Designing a nanobody against a NadR/Ttd14 AAA domain protein

The target is a NadR/Ttd14 AAA domain-containing protein from Acytosteliaceae, possibly a single domain of it: MINNKKETILKICFIGGESVFKTTVSKRLATHFNTSYVEEYARIYFKDRDFNLNPFVNNDFINVCKGQLELEQQLMVDNHTQNLLMCDTCPLATLVWSDTLIGSHDPLVEQYIDYSYYHLYLLLDCNGVKWVDDGELRLIEDSNERIDFQARLEQQLKKRSIPYHIVKGDLEQREKTSINIINELISKTRLNNQ

The starting binder is a nanobody, numbered sequentially along its chain: EVQLVESGGGQVETGGSLRLSCQASGSTFSILIYAWFRQRPGKEREFVATILRSSSVETYGSSVKGRFTISRDNAKSTVYLQMNSLKPEDTAVYYCYAELRLSSSWGQGTQVTVSS

The site spans the target's helical stretch from Lys66 to Val77, its segment from Gln111 to His119, and Thr8 and Lys11. The binder meets it with all three CDR loops and part of its framework. All structures and binding outcomes here are computational estimates, and none has been measured.

In the binder's CDR2, Ser55 hydrogen-bonds to the target's Gln111. What does S55Y do? It is predicted to weaken binding greatly. No reliable pose emerges, perhaps because a ring cannot fit where the small hydroxyl sits.

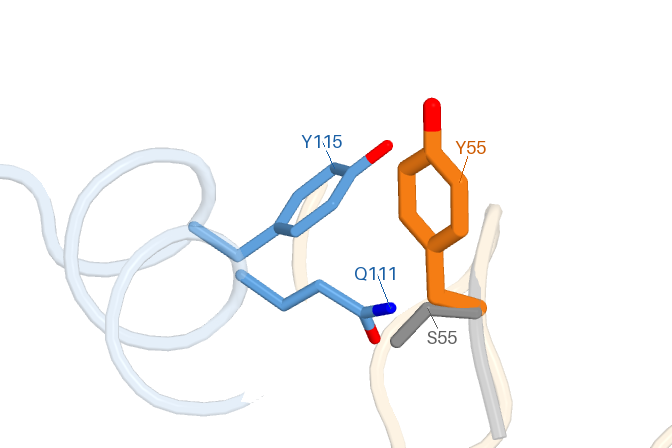
S55Y overlaid on the earlier pose near the target's Gln111 and Tyr115, with the old side chain gray, the new one orange and target residues blue. Dashes in these pictures mark polar contacts in a single prediction; the discussion ignores those that don't recur across predictions.

Next door, the binder's Ser56 has no steady contact with the target. How does S56M fare? This candidate scores below the starting design. Its placement is uncertain, and the contacts offer no explanation.

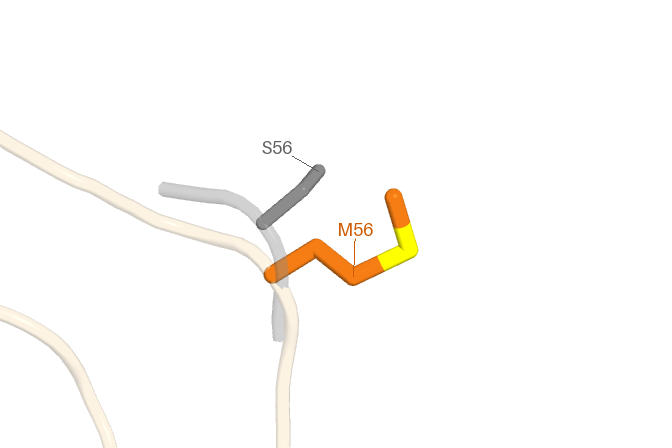
S56M, with no target residue near enough to draw.

The binder's Leu52 rests against the target's Tyr115, while Glu99 in CDR3 forms a salt bridge with the target's Lys11. What follows from L52N/E99Y? The result is expected to be a much weaker binder. It has no dependable pose, and losing either the greasy contact or the charge pair could be responsible.

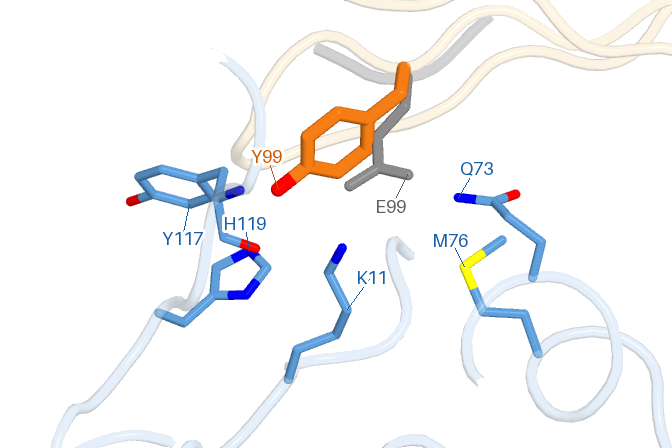
E99Y overlaid on the earlier pose, near the target's Lys11, Met76 and Tyr117.

Leu102, in the binder's CDR3, hydrogen-bonds through its backbone to the target's Thr8. What about L102W? The mutation is predicted to strengthen binding and is carried forward. Tryptophan lies against the target's His119 and Leu185, so its broad ring probably covers surface that leucine leaves exposed.

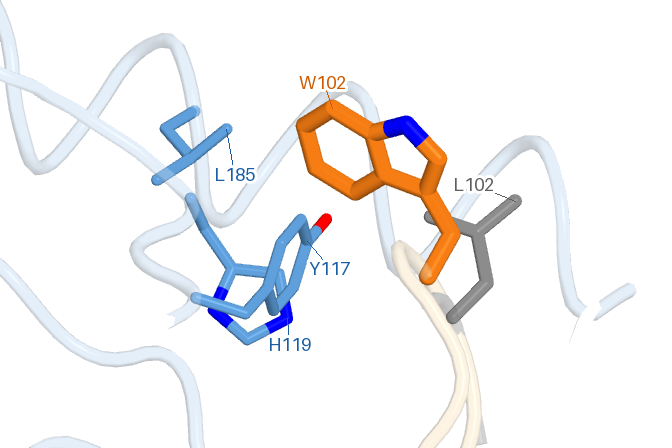
L102W beside the target's Tyr117, His119 and Leu185.

T50W/W102F changes that tryptophan along with the binder's Thr50, which touches the target's Gln73. How does it compare? It scores far below the best design so far. No convincing pose forms, and crowding at 50 cannot be separated from reduced coverage at 102.

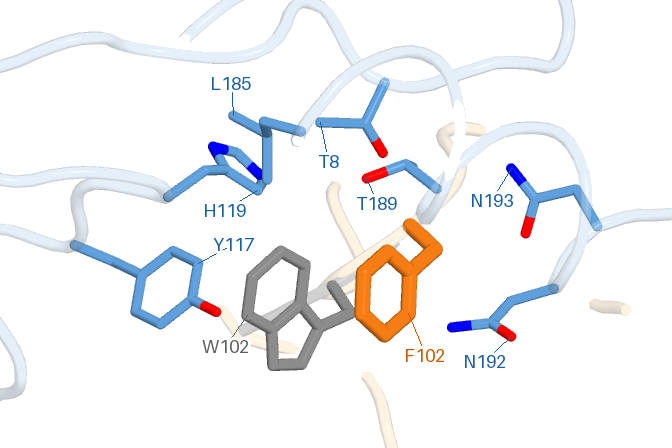
W102F near the target's Thr8, His119 and Leu185.

The binder's Tyr97, in CDR3, leans on the target's Met76. What happens when Y97F removes its hydroxyl? Predicted binding is essentially unchanged, and tyrosine stays. Phenylalanine keeps the same contact, suggesting that the ring does the work.

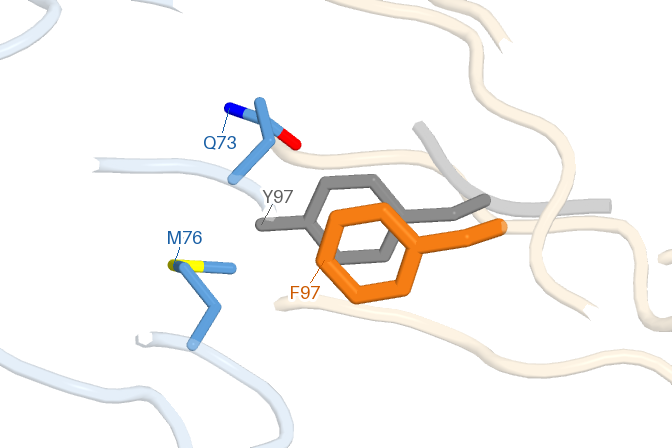
Y97F beside the target's Gln73 and Met76.

Glu58, in the binder's CDR2, only grazes the target's Lys66. Does E58T make a difference? The candidate is expected to be a stronger binder and becomes the best design so far. Threonine merely brushes the target's Lys66 and Tyr112, and the binder's Thr50 loses its contact with the target's Gln73, so the contacts leave the gain unexplained.

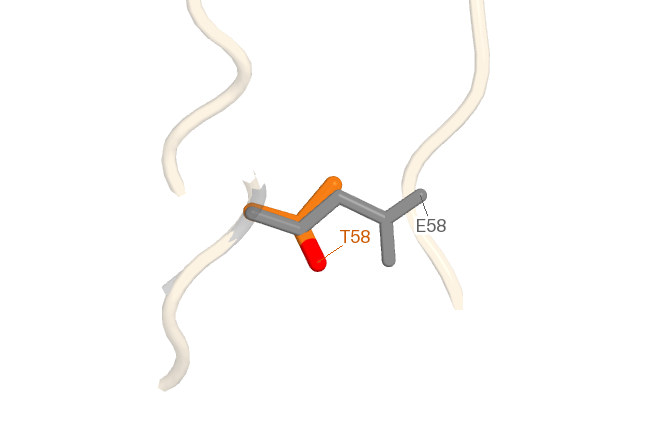
E58T, with no target residue close enough to show.

In CDR3, the binder's Arg101 lies against the target's Tyr117, and its Ser103 lightly touches the target's Thr8. Where does R101N/S103N lead? It is predicted to weaken binding sharply. The pose becomes unreliable; asparagine may lack arginine's reach, though either mutation could be the cause.

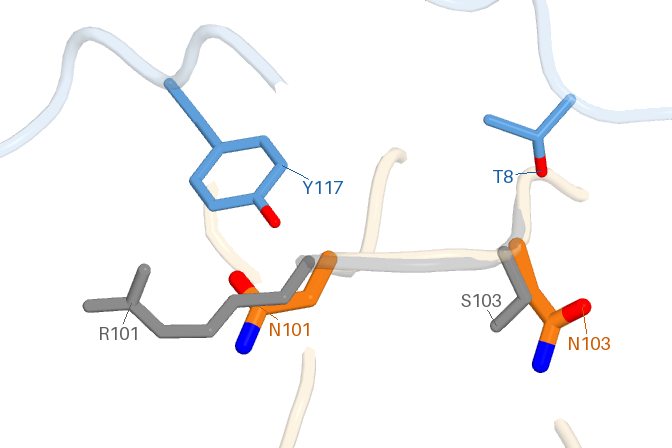
R101N/S103N near the target's Thr8 and Tyr117.

The binder's Ser104 hydrogen-bonds to the target's Thr8 through both backbone and side chain. What does the added methyl of S104T do? This candidate scores below the best design so far. Both bonds disappear, leaving a faint contact, possibly because the branched side chain disturbs their geometry.

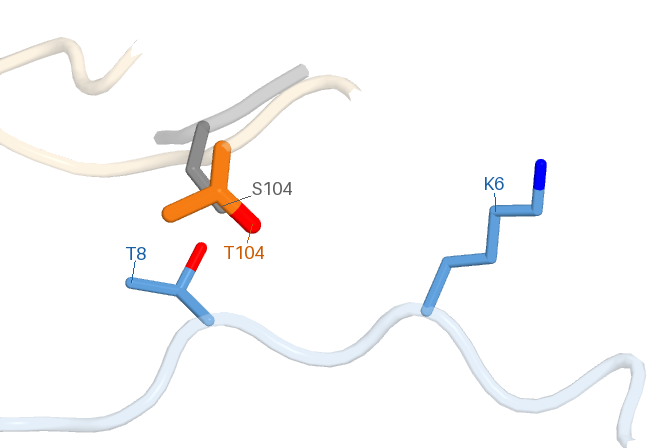
S104T beside the target's Lys6 and Thr8.

Tyr34, in the binder's CDR1, makes no lasting target contact, while its Ser54 in CDR2 touches the target's Tyr115. How does Y34I/S54K turn out? It scores about level with the best design so far and is not kept. Isoleucine also stays clear of the target and lysine still meets Tyr115, so both positions seem tolerant.

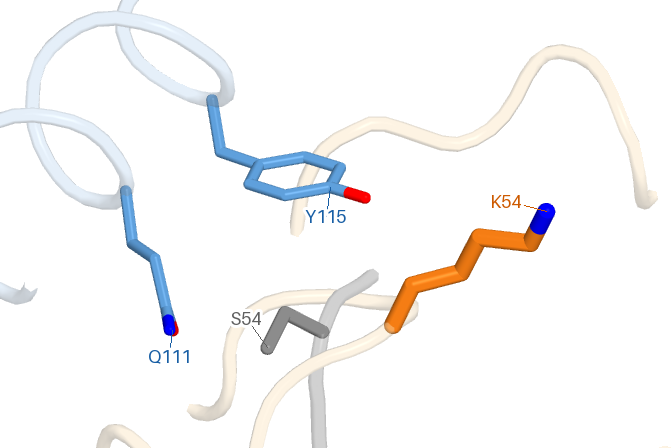
S54K near the target's Gln111 and Tyr115.

S54M/E99D alters the same serine and shortens the binder's acid that pairs with the target's Lys11. What is the effect? Predicted binding hardly moves, and neither mutation is retained. Methionine touches the target's Tyr115, aspartate loses the salt bridge, and the pose shifts. New contacts, including the binder's Phe47 on the target's Val77, may compensate.

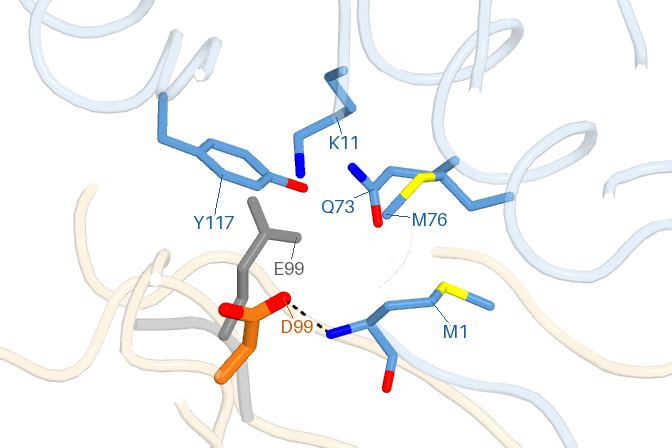
E99D with the target's Lys11, Gln73, Met76 and Tyr117.

The binder's Thr59, in CDR2, sits against the target's Lys66 and Leu69. What comes of T59Y? A weaker binder is expected. Tyrosine reaches the target's Leu69, Glu70 and Tyr112 but gives up Lys66, suggesting that a compact residue fits this helix better.

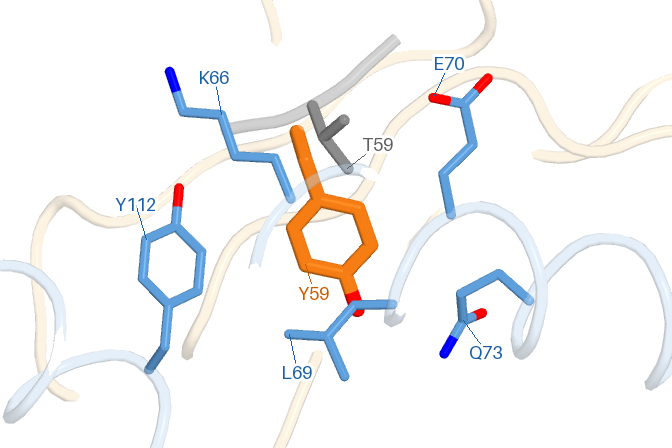
T59Y among the target's Lys66, Leu69, Glu70 and Tyr112.

At this stage the binder's Trp102 only skims the target's Thr8, Tyr117 and His119, and its Ser54 still touches the target's Tyr115. How does S54K/W102Y perform? It scores far below the best design so far. Tyrosine settles on His119, while lysine loses Tyr115. Since S54K was tolerated in another pairing, suspicion falls on replacing tryptophan, without proof.

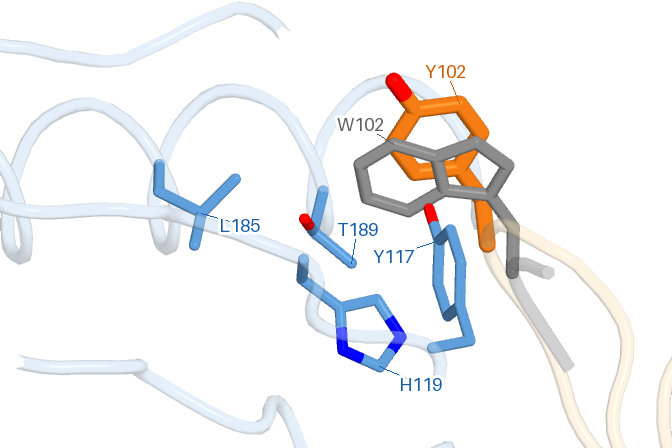
W102Y near the target's Tyr117, His119 and Leu185.

In CDR1, the binder's Leu32 contacts the target's Tyr117, and its Ile33 grazes the target's Gln73 and Tyr115. What does L32I/I33N bring? The pair is predicted to strengthen binding, and both mutations are kept. Ile32 has no steady contact, but the binder's Asn33 hydrogen-bonds to the target's Asp114, which also gains a salt bridge from the binder's Arg53. These polar links may outweigh lost packing on the target's Tyr115 and Tyr117, though neither mutation is tested alone.

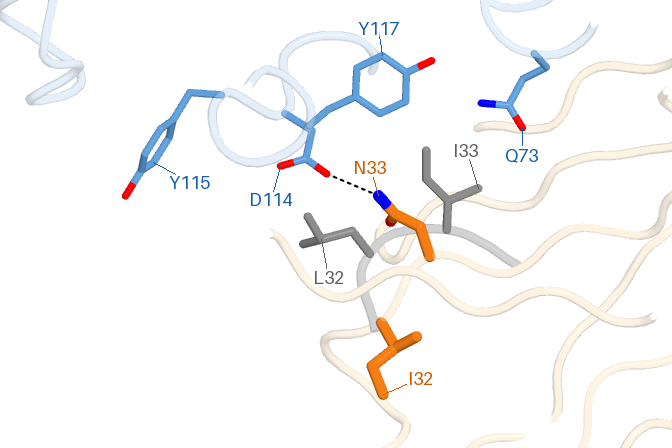
L32I/I33N near the target's Gln73, Asp114, Tyr115 and Tyr117.

The binder's Tyr97 still covers the target's Met76, and its Arg101 now touches the target's Ser116 and bonds through its backbone to His119. What happens with Y97G/R101Y? The candidate is expected to be a far weaker binder. It docks differently, with the binder's Tyr101 against the target's Phe56, Trp97 and Leu101. Together the mutations probably remove support for the original pose.

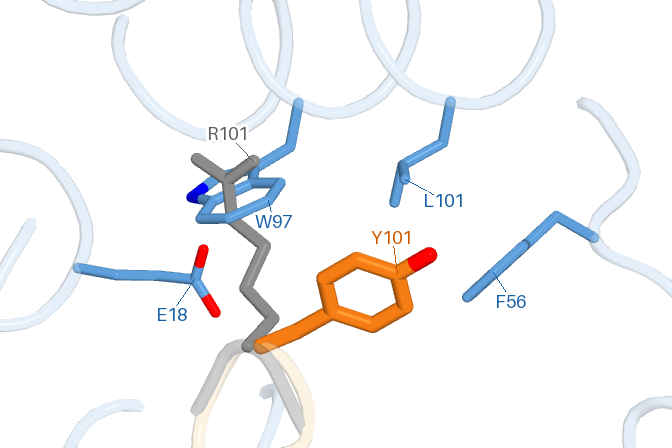
R101Y with the old binder overlaid on the new pose, near the target's Glu18, Phe56, Trp97 and Leu101.

Besides its salt bridge, the binder's Arg53 hydrogen-bonds to the target's Ser116, while its Ser104 bonds to the target's Thr8. How does R53W/S104E compare? It scores far below the best design so far. No trustworthy pose remains, plausibly because polar links are disrupted at two separate places.

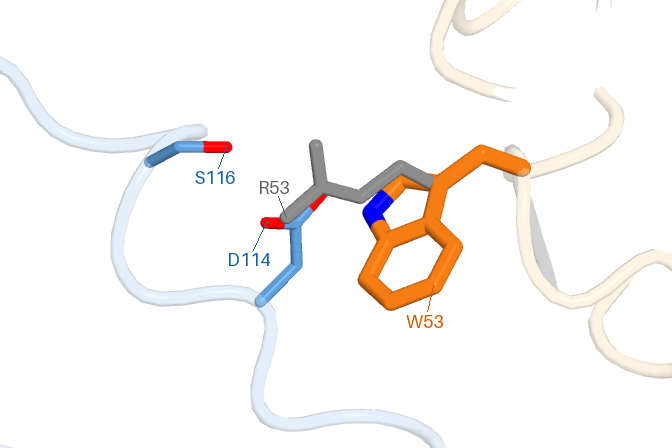
R53W overlaid on the earlier pose, beside the target's Asp114 and Ser116.

Thr28, in the binder's CDR1, has no steady target contact, whereas its Ser56 now hydrogen-bonds to the target's Gln111. What does T28V/S56G do? It is predicted to strengthen binding and is adopted. Neither new residue holds a contact, but the binder's Ile32 now meets the target's Ser116 and Tyr117, and its Asn33 bonds to the target's Gln73, while Arg53 loses its salt bridge. Glycine's flexibility may let the loops resettle, though valine could also contribute.

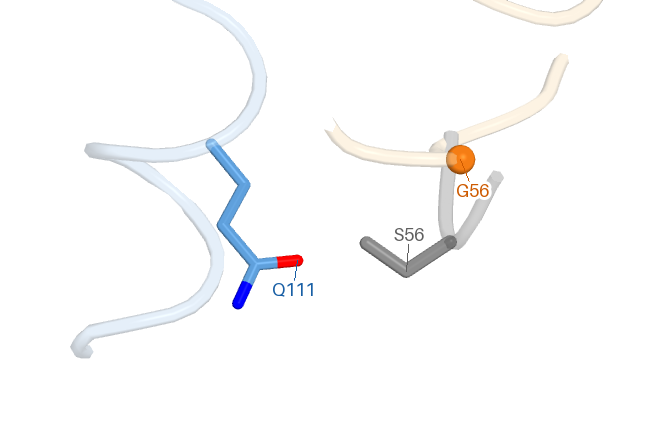
S56G near the target's Gln111.

The best design overall carries T28V/L32I/I33N/S56G/E58T/L102W and is expected to be a much stronger binder than the start, with a confidently modelled interface: EVQLVESGGGQVETGGSLRLSCQASGSVFSIINYAWFRQRPGKEREFVATILRSSGVTTYGSSVKGRFTISRDNAKSTVYLQMNSLKPEDTAVYYCYAELRWSSSWGQGTQVTVSS

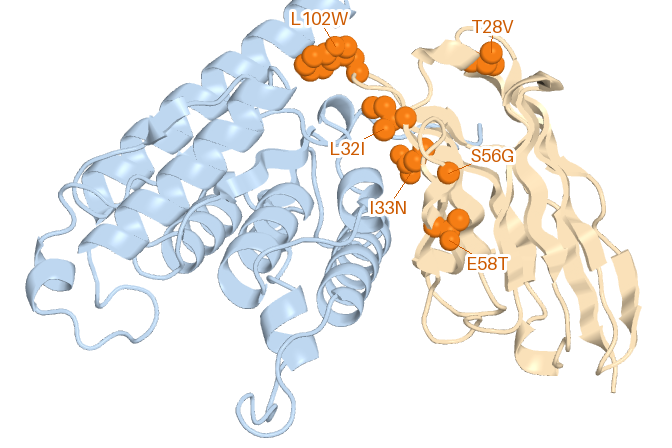
The final complex, with the target pale blue, the binder pale orange and the mutated side chains as orange spheres.

The predictions favor a binder that covers the target's Gln73, Gln74, Met76 and Val77 with aromatic side chains, here Phe37, Phe47, Trp106 and either tyrosine or phenylalanine at 97. In CDR3 they favor tryptophan at 102, against the target's Leu10, His119 and Leu185, and serine at 104, near its Lys6 and Thr8. The binder's Arg101, bonding to the backbone of the target's Ser116 and Tyr118, looks worth keeping, although it is only ever changed alongside another residue. Its Glu99 pairs with the target's Lys11, but one candidate loses that bridge with little predicted cost.

Along the target's Lys66 to Glu70 and Gln111 to Tyr112, the predictions favor small CDR2 residues: serine at 55, glycine or serine at 56, and threonine at 58 and 59. The binder's Ile32 and Asn33 are favored as a pair, while position 54 appears more forgiving. The changes to avoid are bulk at binder positions 55, 56 and 59, branching at 104 and, less certainly, a smaller ring at 102.